Nanobody design against MraZ

The target was the transcriptional regulator MraZ from Bacillota.

Target sequence: MLVGKYQNSIDAKGRMIVPAKFRDELGQKCIVSKAIDKCLEIHPMSEWERFMEKLSKLPTADPKARQLARHFYASAVEGEIDKQGRLTLPQELREYANIGKDLVTVGSYEKIEVWSKEEWDSSENTKEMDPSQLAESMMNYDF

Starting nanobody, numbered sequentially rather than by an antibody scheme: EVQLVESGGGLVQAGGSLRLSCVASGIGSSLEAMAWYRQPPGNERDWVATILKPYIIYADSVKGRFTVSRDNAKNTLYLQMNSLEPEDTATYYCWDILSDIWGQGTLVTVSS

Computed backbone of the complex, before any changes:
Amino acid sequence: MLVGKYQNSIDAKGRMIVPAKFRDELGQKCIVSKAIDKCLEIHPMSEWERFMEKLSKLPTADPKARQLARHFYASAVEGEIDKQGRLTLPQELREYANIGKDLVTVGSYEKIEVWSKEEWDSSENTKEMDPSQLAESMMNYDF
Amino acid sequence: EVQLVESGGGLVQAGGSLRLSCVASGIGSSLEAMAWYRQPPGNERDWVATILKPYIIYADSVKGRFTVSRDNAKNTLYLQMNSLEPEDTATYYCWDILSDIWGQGTLVTVSS
């Protein structure tokens, strides 16, 4: 279970220190991909397989479902956390997420989100609803 | 552009086996991200298996009976189907996920 928020940085070679609390949950190998938002996702291997199953079950008659699958699959790369706890973020992924130097890493239960500090602050500053308003808006959905 | 051609379908008795082939050609074909889907008569396409090297995942209904393999020299994806059941009757399609290209399909009919 991946939870919590941490601030960290990326070095000149594109390596980030993975928060120690996340390393045991991730294991030595993981999958790094684009997110829907302007950030990256890091999946434990078992969660990546489960995510692939979810994507595979989307209705293929819908071109948006196929585009969503391509978004994740085309960007997915296997990452390895070294003995110093570092994970290399490929340049193409860093460009997608506007990653410069300062990062915010967020546990999202099944995965980790990696945000540039700027993108994180921008997404928080442009919220139009607080959490209670969001919860009320979702009560009309039948889940 | 990528082109996919499925073959190997046909009529088989329940309990039998078939091997389907999906031959990929054209610039950009790599077999790196591929899938098998099937469309039973009068129904929507159902997921069978997804390949995203090195991962292969299968739908629960086919686990243990179906196996995906690749021959990179022939640029061909295979679906080995064993212990076939009448419920496996469908047109089988391969899909190149990255190019969003589908084959024309190959019909598998499993008689009781």
């Amino acid at each position: 279970m991946l939870v919590g928020k941490y601030q960290n940085s990326i070095d000149a070679k594109g390596r980030m220190i993975v928060p120690a609390k996340f390393r045991d949950e991730l294991g030595q190998k993981c999958i790094v991909s684009k997110a829907i938002d302007k950030c990256l996702e890091i999946h434990p291997m078992s969660e990546w397989e489960r995510f692939m199953e979810k994507l595979s079950k989307l209705p293929t008659a819908d071109p948006k479902a196929r585009q969503l699958a391509r978004h994740f699959y085309a960007s997915a790369v296997e990452g390895e956390i070294d003995k110093q706890g570092r994970l290399t973020l490929p340049q193409e992924l860093r460009e997608y997420a506007n990653i410069g130097k300062d990062l915010v890493t967020v546990g999202s239960y099944e995965k980790i989100e990696v945000w540039s500090k700027e993108e994180w602050d921008s997404s928080e500053n442009t919220k139009e609803m607080d959490p209670s308003q969001l919860a009320e808006s979702m009560m009309n959905y039948d889940f | 552009e990528v082109q996919l051609v499925e073959s190997g379908g046909g009529l088989v008795q329940a309990g039998g086996s078939l091997r389907l082939s999906c031959v990929a050609s054209g610039i950009g074909s790599s077999l790196e991200a591929m899938a098998w889907y099937r469309q039973p008569p009068g129904n929507e396409r159902d997921w069978v298996a997804t390949i995203l090297k090195p991962y292969i995942i299968y739908a629960d209904s086919v686990k243990g009976r179906f196996t995906v393999s690749r021959d990179n020299a022939k640029n061909t994806l295979y679906l080995q189907m064993n212990s076939l059941e009448p419920e496996d009757t469908a047109t089988y399609y391969c899909w190149d996920i990255l190019s969003d290209i589908w084959g024309q399909g190959t019909l598998v009919t499993v008689s009781s």

All structures and changes in binding described here were predicted, not measured.

Step 1 made the mutation D100E in the nanobody's CDR3, and predicted affinity was far lower than for the starting design. D100 had rested against the target's R66 and R70, forming salt bridges with both. Glutamate kept the charge but added a methylene, which may have carried the carboxylate out of position. The variant could not be placed reliably on the target, and the starting design remained the incumbent.

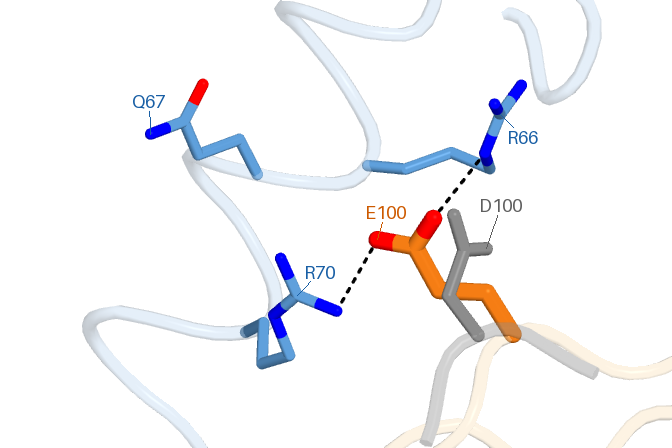
D100E beside target residues R66, Q67 and R70, with the old side chain in gray, the new one in orange and the target's residues in blue. The close-ups each come from a single predicted structure, whose polar contacts are dashed; the discussion ignores those that don't recur across predictions.

Step 2, I97W in CDR3, came out far behind in the prediction. I97 had made a nonpolar contact with the ring of target Y73. With tryptophan there, no dependable binding arrangement emerged, so a plausible but unconfirmed reading was that the indole was too large for the space beside this target helix.

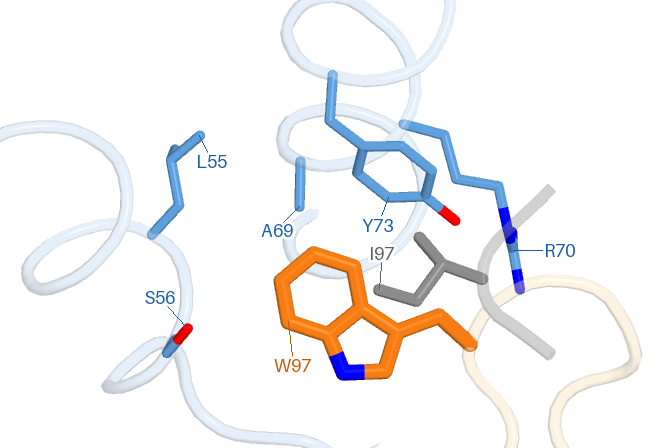
I97W with target residues L55, S56, A69, R70 and Y73.

Step 3 tried I57R/I97D, and the variant was predicted to bind far more weakly. I57 in CDR2 had lain against target M52 and E53, and I97 against Y73. Arginine might in principle have paired with E53, but both mutations put a charge where a hydrophobic side chain had been making contact. The modelled complex was uncertain, and the loss could not be assigned to either mutation alone.

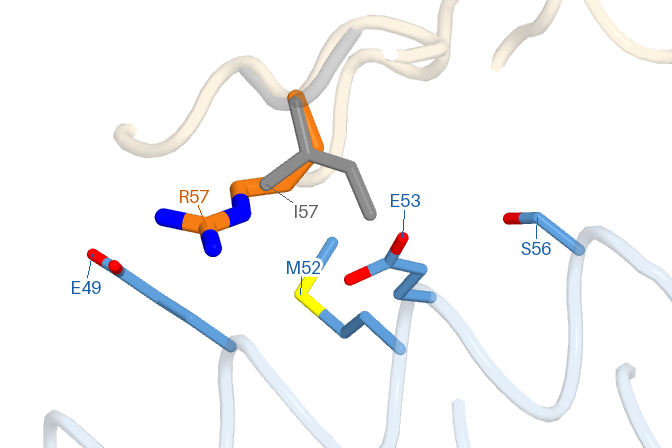
I57R laid onto the incumbent's pose, near target E49, M52, E53 and S56.

In step 4, I97L left predicted affinity far lower. Leucine matched isoleucine in size and hydrophobicity, yet the model no longer settled on a trustworthy complex. Together with I97W, this suggested that the contact with target Y73 depended on the particular shape of isoleucine, which branches close to the backbone. The starting design was still the incumbent.

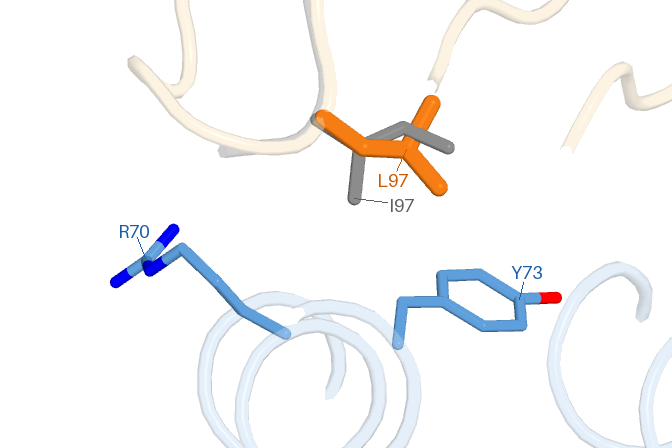
I97L next to target R70 and Y73.

Step 5, P54S in CDR2, came out ahead in the prediction and became the incumbent. Neither proline nor serine kept a consistent contact with the target, but the neighboring binder residue K53 gained a hydrogen bond to the backbone of target A76. Removing proline's constraint on the backbone may have let the loop adjust and bring K53 within reach.

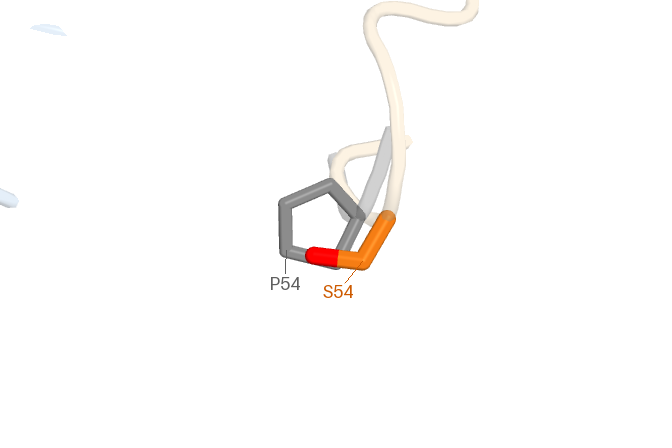
P54S, with no target residue close enough to be drawn.

Step 6 applied D100E to the P54S design, which was then predicted to bind far more weakly. In this incumbent, D100 contacted target R66 and formed a salt bridge with it, while R70 was no longer a partner. The glutamate variant's placement was again unreliable, so the change in CDR2 had apparently made the longer acid no easier to accommodate.

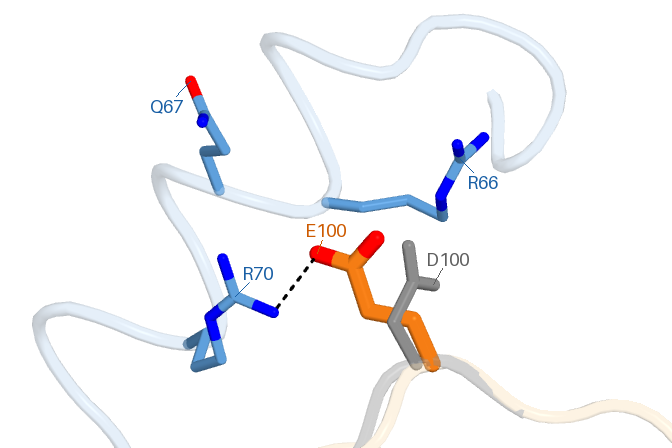
D100E with target residues R66, Q67 and R70.

With K53Y in step 7, predicted affinity was lower, and lysine was kept. The hydrogen bond from K53 to the backbone of target A76 gave way to glancing contacts between the tyrosine and target Y73 and A76. A flexible lysine could reach the backbone, whereas the stiffer aromatic side chain seemed to bury too little surface to make up for the lost bond.

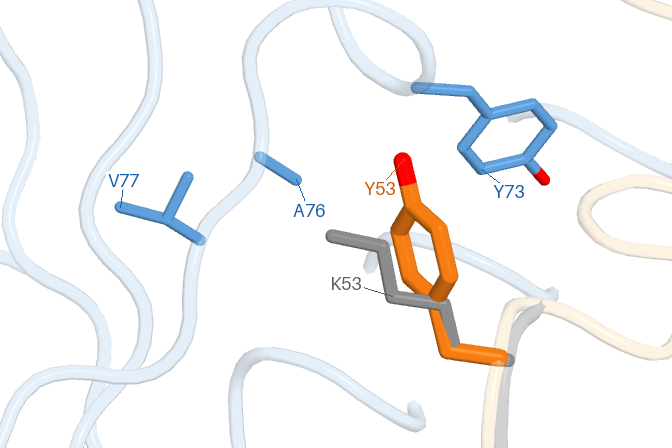
K53Y near target Y73, A76 and V77.

Step 8 combined Y55F/L98Y, and this design was predicted to bind more tightly, so both mutations were carried forward. In CDR2, Y55 had touched target I31 and M45 and made a hydrogen bond to E78. F55 gave up that bond and sat against I31, M45, W48, E49 and M52, a largely hydrophobic patch that tyrosine had also covered in the starting design. In CDR3, L98 had reached only target A74, while the larger Y98 also met Y73. Either mutation could have improved the packing, and their contributions were not separated.

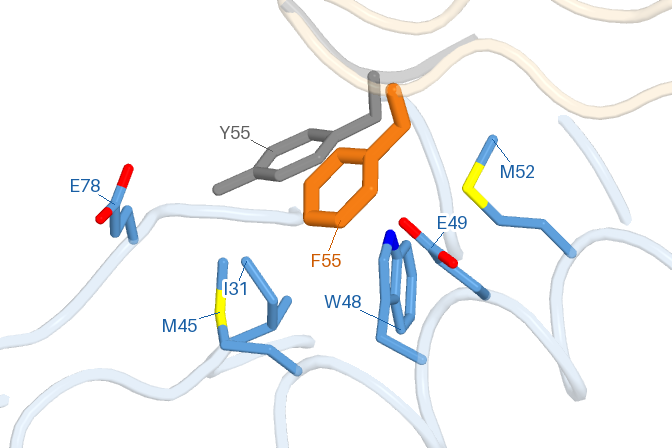
Y55F among target residues I31, M45, W48, E49, M52 and E78.

Step 9, L52A/W95Y, fell far behind the new incumbent in the prediction. L52 in CDR2 had nestled against target W48, M52 and Y73, and W95 in CDR3 had lain against R66. Both replacements were smaller and probably removed useful contact surface, although the complex was too uncertain to show this or to indicate which mattered more.

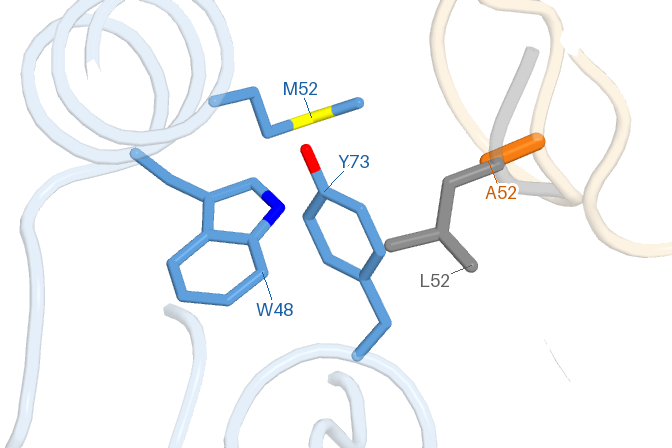
L52A superimposed on the incumbent's pose, with target W48, M52 and Y73.

Step 10 made D100E in the P54S/Y55F/L98Y incumbent, and predicted affinity was once more far lower. Aspartate had still held its salt bridge to target R66, and glutamate again yielded no credible binding geometry. The same result on three backgrounds argued that negative charge alone was insufficient and that side-chain length mattered.

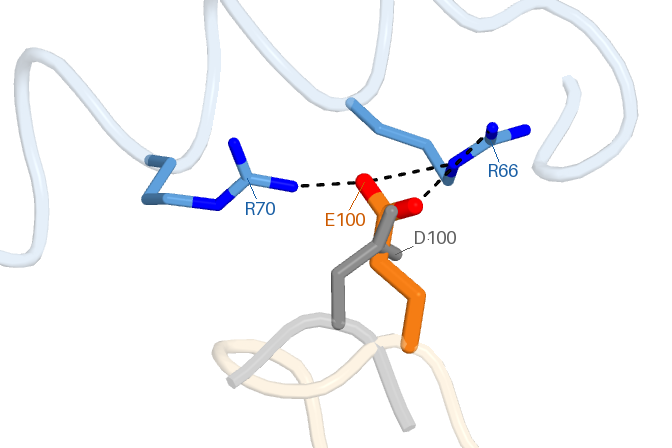
D100E alongside target R66 and R70.

After Y98Q in step 11, the nanobody was predicted to bind far more weakly, and tyrosine stayed. Y98 had packed against target Y73 and A74, whereas glutamine only grazed R70 and A74. Glutamine could still offer hydrogen bonds but lacked the broad ring, which pointed to nonpolar surface as the useful feature at this position.

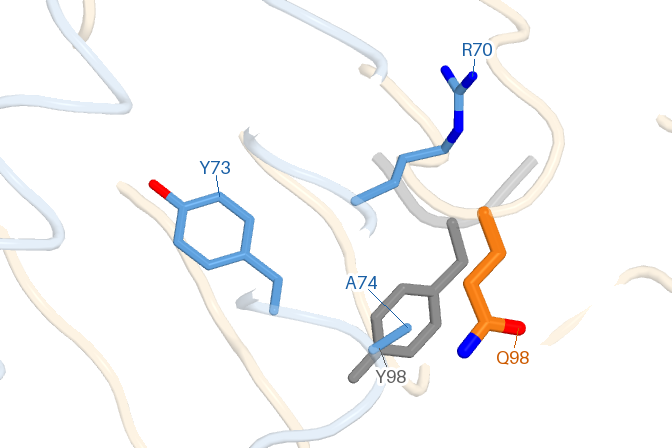
Y98Q with target R70, Y73 and A74.

Step 12 tested D100V, which came out far behind in the prediction. Valine was compact like aspartate but had no charge with which to pair with target R66, and the variant's position on the target was left in doubt. Taken with the glutamate results, this suggested a need for a side chain that was both short and acidic.

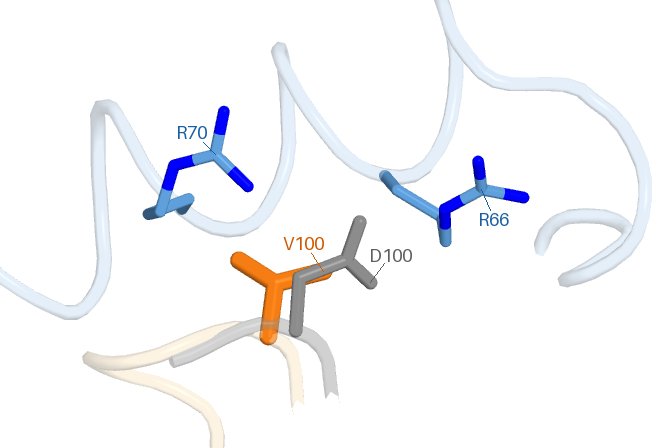
D100V beside target R66 and R70.

W95E, in step 13, gave a far lower predicted affinity. The tryptophan had leaned on target R66, and a glutamate might have been expected to form a salt bridge there instead, but no well-defined complex resulted. A flat indole can cover an arginine's aliphatic stem and interact with its charged head, and an opposite charge was apparently no substitute.

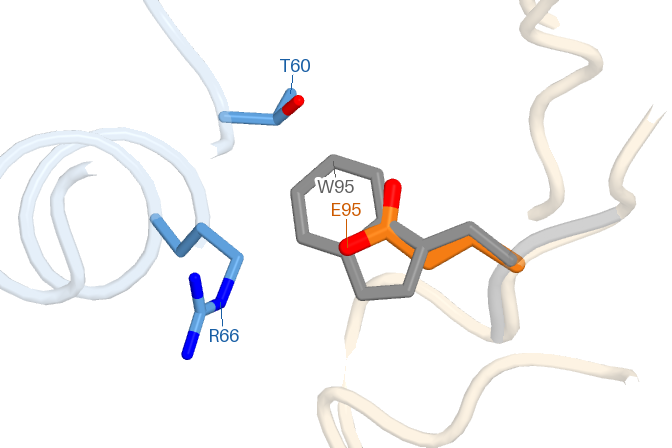
W95E laid onto the incumbent's pose, near target T60 and R66.

Step 14 made W95N, and this variant too was predicted to bind far more weakly. The contact with target R66 disappeared, and the small, polar asparagine found no lasting partner on the target. Since both an acidic and a neutral replacement had fared poorly, the large aromatic surface was the likely reason for tryptophan's advantage. The incumbent was unchanged.

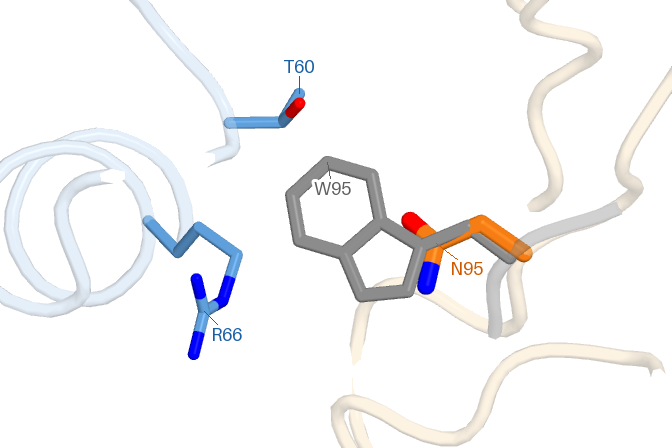
W95N with target T60 and R66.

In step 15, L52F raised predicted affinity and was adopted. Phenylalanine kept leucine's contacts with target W48, M52 and Y73 and extended to A76, while the binder's K53 lost its hydrogen bond to the A76 backbone. Fuller packing in this aromatic, hydrophobic patch seemed to outweigh that loss.

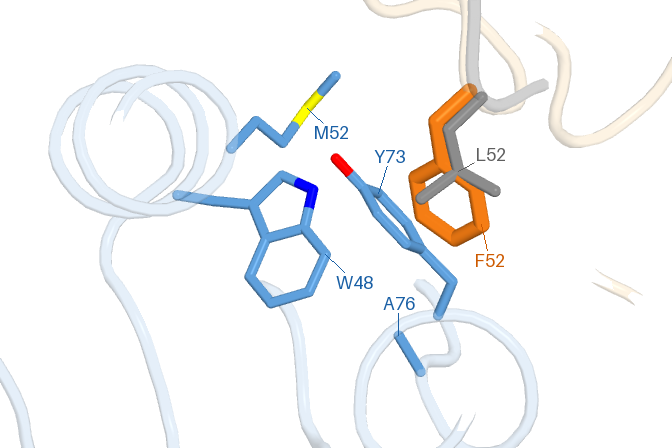
L52F among target W48, M52, Y73 and A76.

Step 16 tried F52D/F55Y, which came out far behind in the prediction and was dropped. F52 had contacted target W48, M52, Y73 and A76, and F55 the adjoining surface around I31 and M45. The variant had no reliable placement. A charge in the hydrophobic patch at position 52 was the likelier cause, since earlier incumbents had tolerated Y55, but neither mutation was tested alone.

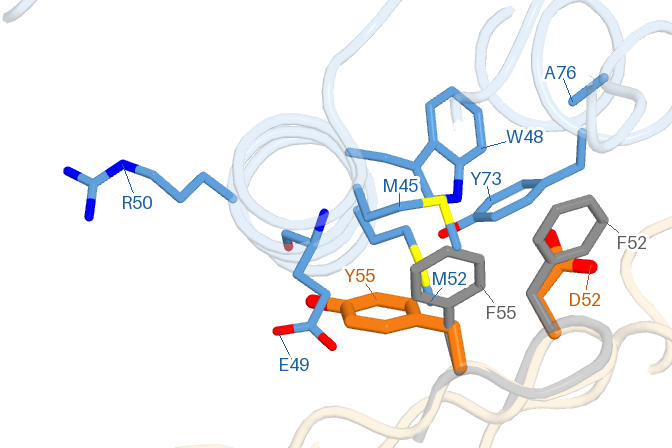
F52D/F55Y overlaid on the incumbent's pose, with target residues including M45, W48, M52, Y73 and A76.

The best design overall was the incumbent from step 15, carrying L52F/P54S/Y55F/L98Y. It was predicted to bind far more tightly than the starting nanobody, and its interface was modelled with confidence.

Final sequence: EVQLVESGGGLVQAGGSLRLSCVASGIGSSLEAMAWYRQPPGNERDWVATIFKSFIIYADSVKGRFTVSRDNAKNTLYLQMNSLEPEDTATYYCWDIYSDIWGQGTLVTVSS

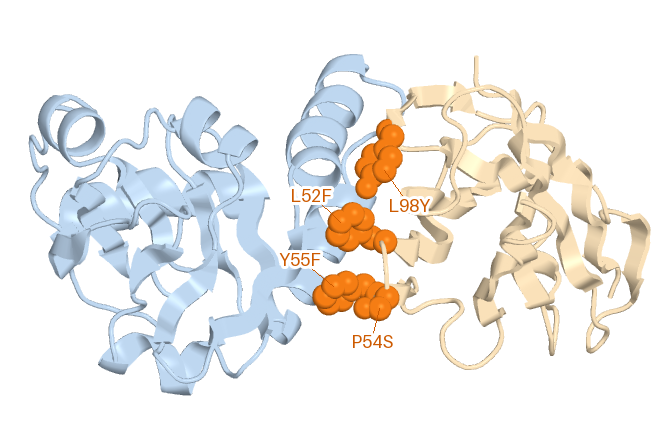
The whole final complex, with the target in pale blue, the binder in pale orange and the side chains that differ from the start as orange spheres.

Against MraZ, the predictions favored aromatic side chains over the target's hydrophobic surface. Binder F52 and F55 covered the patch around target W48 and M52, with I57 alongside, and binder Y98 lay against target Y73 and A74. Position 97 did best as isoleucine, against target A69 and Y73. Target R66 was best served by a large aromatic at binder position 95 and a short acid at 100. Serine was preferred to proline at 54, probably through an effect on the loop. The framework also took part, with Y37, W47 and W102 contacting the target between E53 and R66, and both Y37 and CDR2's T50 hydrogen bonding to target S56. These residues were never varied, nor was binder D60, which sat near the like charge of target E53.

The predictions disfavored small or polar replacements for W95 and Y98, lengthening or neutralizing D100, and reshaping I97, even to leucine. Tyrosine at 53 was a lesser setback. Variants that shrank position 52 or put a charge at 52, 57 or 97 also fell far behind, though each carried a second mutation. Hydrogen bonds to target E78 and A76 appeared expendable when nonpolar contact grew in exchange.